Varying a nanobody against a DUF306 domain-containing protein

The starting design is a nanobody that sits across several strands and neighboring loops of its target, a DUF306 domain-containing protein. All structures and effects on binding described here are computed predictions, not measurements.

Target sequence: MKTIIFVMLFSVSALTACNMRKHDQSAQKLTGQWELNYITGPRIAFNGLYPNAKPIINFKENPEEINGNTSCNGFSCKLTIDGNKMTIAEPGPMTMRYCEGGGEKVFLDMLKKVNAYEVKENTLTMLQGDLPLMRFTKK

Starting nanobody: QVQLQESGGGLVQAGGSLRLSCAASGNISSNYDMGWYRQAPGKEREFVAGIFGGITDYADSVKGRFTISRDNAKNTVYLQMNSLKPEDTAVYYCAAFDMKSFEWYWGQGTQVTVSS

A model of the two together, with the target as the first chain:
């Protein structure tokens, strides 16, 4: 009975380590800062939404949250990653500058729709299913 | 690394005043936005006052009663709270946000209790 439990614990540990390694390698492609250059939605050109600063997101190694700037305010959102799936929670803390235009709201609303991602070299694409919602360039 | 330590909380009667302090340790520079947030029992943490890019801003519920200030020589941020109301009862948190790295730093909080 103790030997069976030991073998089962060993097997669970190996599976957990393998999954963590895959998750770590996938998250490593995300590490760093990414600047938005495409967002779907409003019938306003990208430079009309973000005429000055552009939204930037930052991923740490093995990220459990994203932090960044909405083009206007600092923000943080909890992050869940499972393979190519990505879920971004409602923002937690934010700085509270007054922001003209709709760029901040458009960005935050779009983050809520994200459920998947793809990294190809210096391009991060955030998707809802197969629909590209946002694209970022690595800084 | 930045560490934040709040002080100055306590029990005060309605209409009274308290001054909260947030002492920062580590390298605080002009890149940091500093602010006060609060959380009442059963509620979400909410913004109270901040110094963002050198400009002060306040939640509507505290405008005219609370004043945020910063002493760069002491690496400390203050919240002067006047005309306190029972609805101001909460744990008050100091926060710093690094505009370059996008890191958030939080203190452990200080309890403010306003009795009627």

With each chain numbered sequentially, the binder's Asp33 in CDR1, Phe52 in CDR2 and framework residues Tyr37, Phe47 and Trp106 meet the target loop from Pro93 to Arg97. In CDR3, Phe97 and Trp104 bridge that loop and a target strand, Phe102 lies over further strands, and Glu103 forms a salt bridge with target Lys60.

The first variant is Asp33Ala + Phe102Tyr + Trp104Phe. Asp33 pairs with the target's Arg97, Phe102 covers its Gln33, Ile56 and Asn67 to Asn69, and Trp104 touches its Phe75 and Pro93 to Thr95. The variant is predicted to lower affinity sharply. No reliable binding arrangement emerges, and the blame cannot be assigned to one change.

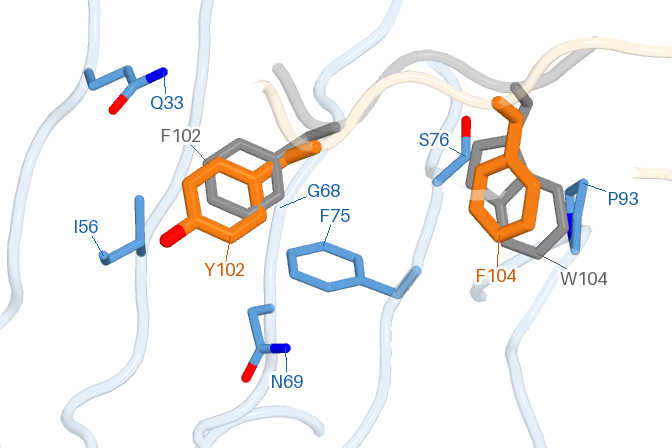
Trp104Phe and Phe102Tyr near target Gln33, Asn69, Phe75 and Pro93, with old side chains gray, new ones orange and target residues blue. Only one of the repeated predictions is pictured each time, with dashes for its possible hydrogen bonds; a bond that most other predictions lack is treated as absent in the text.

Trp104Ala alone removes the ring lying against target Phe75, Pro93, Met94 and Thr95. The computed change in binding is a large decrease. The nanobody finds no dependable placement, probably because a methyl group cannot cover this mostly nonpolar patch.

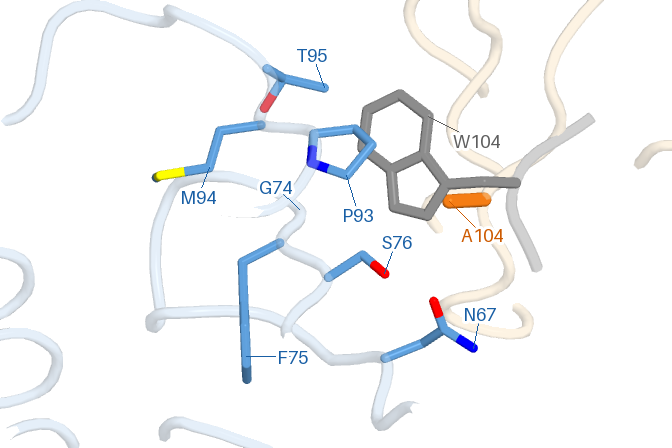
Trp104Ala beside target Phe75, Pro93, Met94 and Thr95.

Asp33Tyr + Phe52Gln + Trp104Phe replaces the salt bridge to target Arg97, the ring on target Thr95 to Arg97, and the same tryptophan. The predicted verdict is an improved binder, and all three changes are carried forward. Tyr33 rests on target Thr95 and Arg97, Gln52 hydrogen bonds to that arginine, and binder Asp57 now touches target Met96. Phe104 keeps the tryptophan's partners and adds target Gly74 and Ser76. The smaller ring may seat better, although its contribution is not isolated.

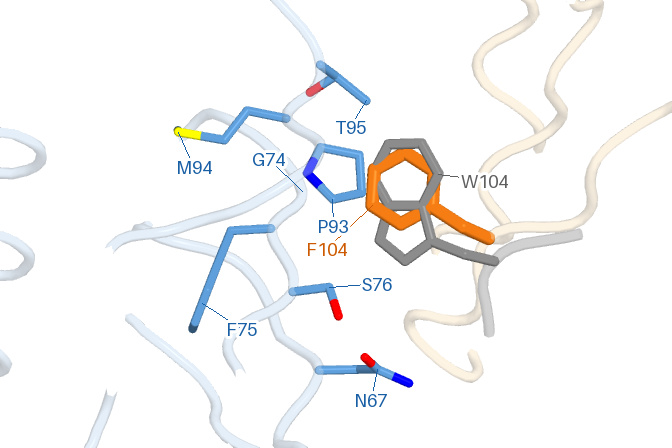
Trp104Phe among target Gly74, Phe75, Ser76 and Pro93 to Thr95.

Phe97Ile changes the CDR3 ring that touches target Gly74 and Thr95. Adding it to the best design so far should make binding weaker. Ile97 reaches only Thr95, and binder Phe102 loses target Gln33, though the backbone of binder Ser101 gains a hydrogen bond to target Asn58. A flat ring probably fits the exposed backbone at a glycine better than a branched side chain does.

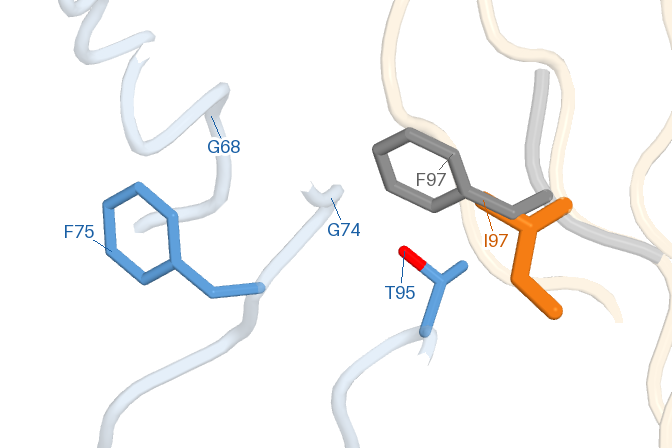
Phe97Ile beside target Gly74 and Thr95.

Tyr33Trp + Asp57Ser + Phe104His alters the binder's contacts with target Thr95 and Arg97, with Met96, and with the patch around Phe75, respectively. Carrying these changes, the nanobody is expected to attach far less firmly. Its position becomes uncertain. Polar histidine may suit the patch poorly, but either other change could be responsible.

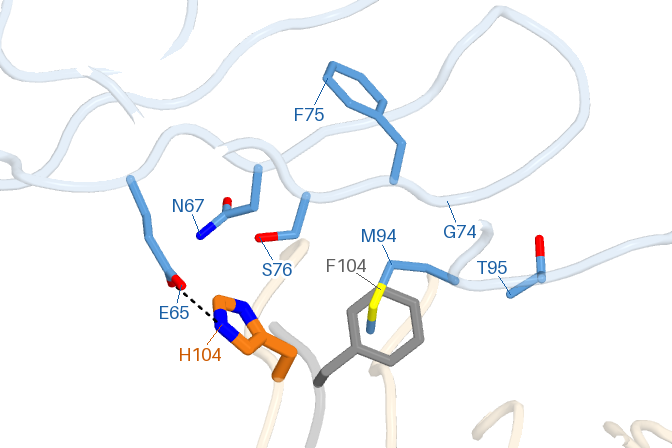
Phe104His near target Gly74, Phe75, Met94 and Thr95.

Ser101Thr adds a methyl group to a CDR3 residue that only grazes target Gln33 and Asn58. It is predicted to roughly preserve affinity and is not kept. Thr101 makes no lasting contact, suggesting that this side chain matters little.

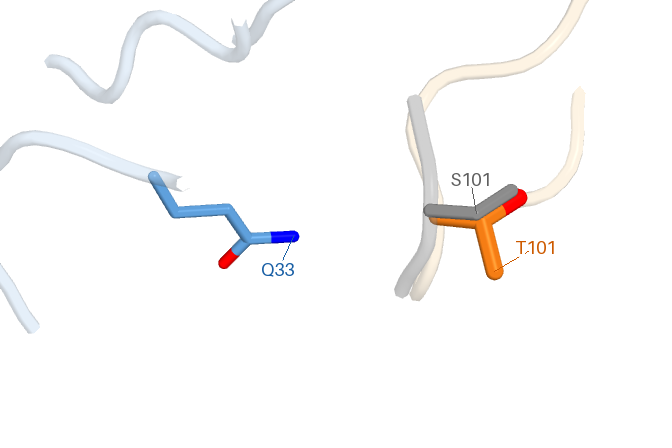
Ser101Thr near target Gln33.

Tyr33Gly strips away the side chain resting on target Thr95 and Arg97. Predicted binding drops steeply. No convincing complex forms, so the ring probably provides important packing, though glycine may also loosen CDR1.

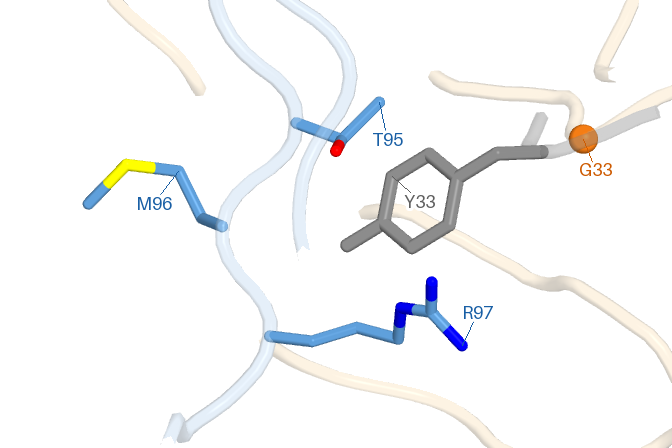
Tyr33Gly beside target Thr95, Met96 and Arg97.

Phe102Pro + Glu103Asp + Phe104Leu rewrites the CDR3 stretch that covers target Gly68 and its neighbors, pairs with Lys60 and fills the Phe75 patch. The modelled result is a badly impaired binder. It has no settled placement. Proline removes a backbone hydrogen bond donor, aspartate shortens the acid's reach and leucine lacks a ring, and any of these could matter.

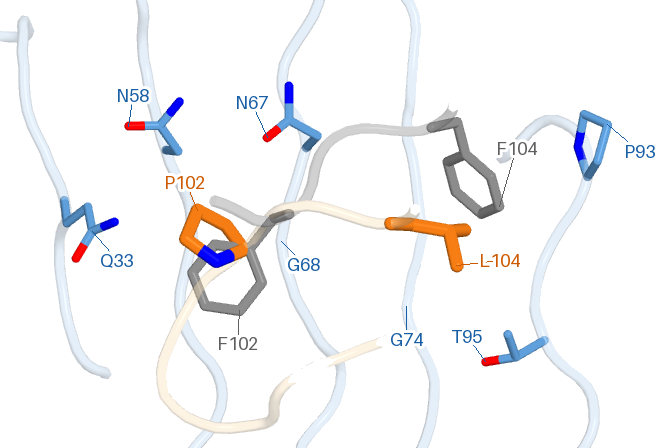
Phe102Pro and Phe104Leu near target Asn58, Gly68, Gly74 and Pro93.

Gly53Arg puts a long, charged side chain at a CDR2 position with no stable target contact. It should leave binding about the same, so the best design so far stands. Arg53 finds no partner on the target either, which likely explains the tolerance.

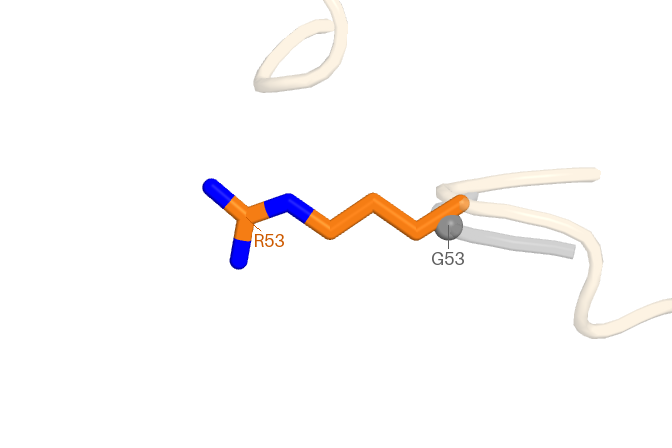
Gly53Arg, with no target residue close enough to draw.

Asp57Tyr + Phe97His + Phe102Trp changes the residues on target Met96, on Gly74 and Thr95, and on the strand surface around Gly68. The nanobody is expected to hold on much less firmly. Tyr57 touches target Arg97 and Tyr98 instead of Met96, His97 keeps its predecessor's partners, and binder Glu103 packs against target Lys60. Trp102 loses target Gln33 and Asn67, hinting that extra bulk fits poorly there, though the changes cannot be separated.

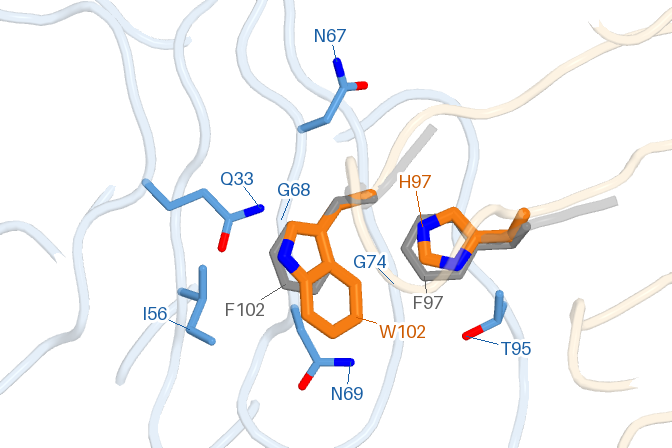
Phe102Trp and Phe97His near target Ile56, Gly68, Asn69, Gly74 and Thr95.

Tyr33Phe + Phe97Ile + Glu103Asn alters both rings touching target Thr95, along with the acid paired with target Lys60. The variant is predicted to reduce affinity greatly. No trustworthy arrangement results. Ile97 was already unfavorable alone, and losing the charge or the tyrosine hydroxyl may add to the cost.

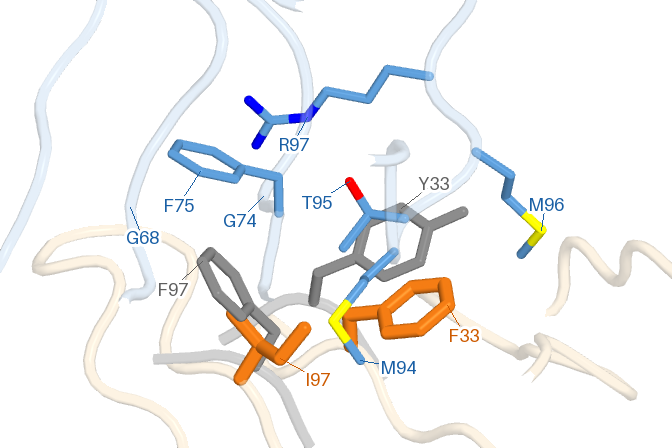
Tyr33Phe and Phe97Ile near target Gly74, Thr95 and Arg97.

Lys100Arg changes a CDR3 residue whose backbone hydrogen bonds to target Gln33. Computed binding is essentially unchanged, and lysine stays. Arg100 makes the same bond, as expected for a contact that does not use the side chain.

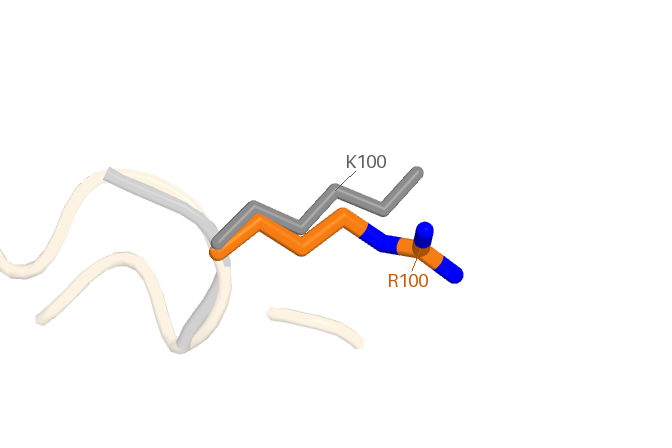
Lys100Arg, with no target residue near enough to show.

Tyr32Glu + Gly53Arg + Phe97Tyr changes two positions that stay clear of the target, plus the ring on target Gly74 and Thr95. The prediction is an improved binder, which becomes the best design so far. Tyr97 keeps that packing and hydrogen bonds to the backbone of target Gly68, while Glu32 and Arg53 make no steady contact. The new hydroxyl is the likeliest cause, though it is not tested alone.

Other contacts shift too. Binder Tyr33 trades target Arg97 for Met96, and Gln52 bonds to the Met96 backbone, while binder Phe47 leaves that residue. Binder Tyr37 exchanges its bond to target Met94 for packing on Pro93.

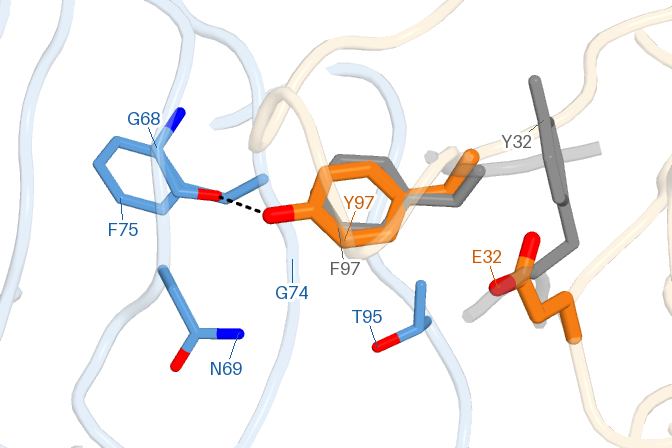
Phe97Tyr and Tyr32Glu, with target Gly68, Gly74 and Thr95.

Tyr33Arg + Tyr97Asn + Phe102Tyr replaces the rings on target Thr95 and Met96, on Gly74 and Thr95, and around Gly68. Adding these changes should make binding much weaker. The complex is no longer well defined. Arg33 may be repelled by target Arg97, and Asn97 is probably too short to replace tyrosine, but neither explanation is isolated.

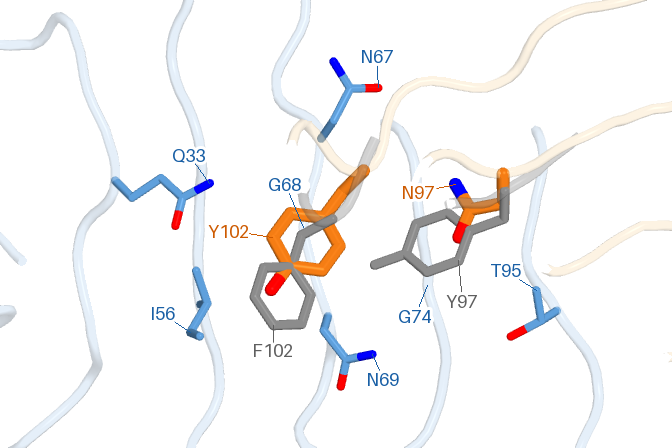
Phe102Tyr and Tyr97Asn near target Gln33, Gly68, Gly74 and Thr95.

Ile51Leu moves a methyl branch in a CDR2 residue that only brushes target Met96. Carrying it, the nanobody is predicted to attach far less firmly. Leu51 has no stable target contact, but so small a loss does not explain the result. Isoleucine may instead support the shape of CDR2.

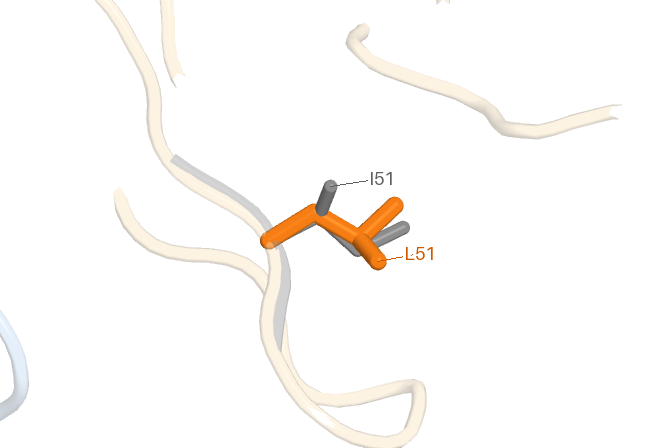
Ile51Leu, with the old binder laid onto the new pose and no target residue close enough to draw.

Phe102Ala removes the ring on target Gln33, Ile56, Gly68 and Asn69, at a position whose backbone now hydrogen bonds to target Asn58 and Gly68. The variant is predicted to enhance affinity and is kept. Ala102 retains those bonds and still touches Gly68, while binder Glu103 gains hydrogen bonds to target Asn58 and Asn67. The backbone seems to be what counts here, and a small side chain may let CDR3 settle more comfortably.

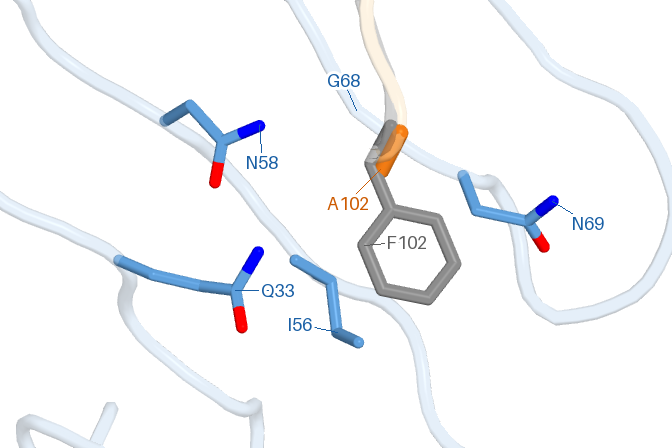
Phe102Ala beside target Gln33, Ile56, Asn58, Gly68 and Asn69.

The best design overall is Tyr32Glu + Asp33Tyr + Phe52Gln + Gly53Arg + Phe97Tyr + Phe102Ala + Trp104Phe. It is predicted to bind far better than the start, with a confidently modelled interface.

Final nanobody: QVQLQESGGGLVQAGGSLRLSCAASGNISSNEYMGWYRQAPGKEREFVAGIQRGITDYADSVKGRFTISRDNAKNTVYLQMNSLKPEDTAVYYCAAYDMKSAEFYWGQGTQVTVSS

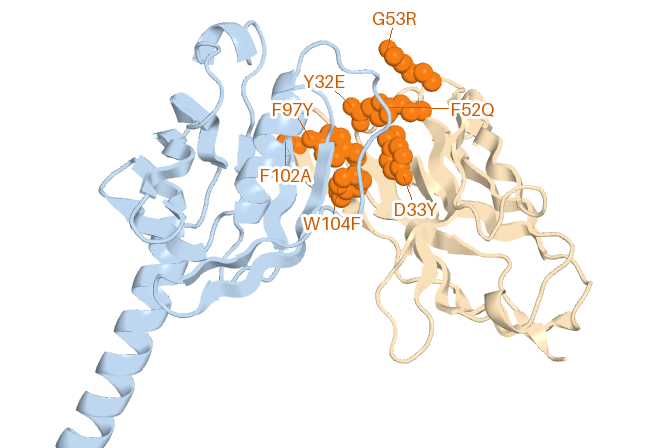
The final complex, with the target pale blue, the binder pale orange and side chains that differ from the start as orange spheres.

For this target, the predictions favor aromatic rings around its Pro93 to Met96 loop and the strand at Gly74 and Phe75. On the binder, that means tyrosine at 33, phenylalanine at 104, and at 97 a tyrosine that also reaches the backbone of target Gly68. Gln52 supplies a polar partner for the loop's backbone. Along the target's Asn58, Asn67 and Gly68, the predictions favor hydrogen bonding, with a small binder residue at 102 using its backbone and Glu103 also pairing with target Lys60.

Binder positions 53, 100 and 101 tolerate the changes tried. The predictions argue against stripping the side chain at 33 or 104, putting isoleucine at 97 or replacing Ile51 with leucine. Proline or larger rings at 102 and shorter side chains at 103 also look unfavorable, although they appear only in combined variants.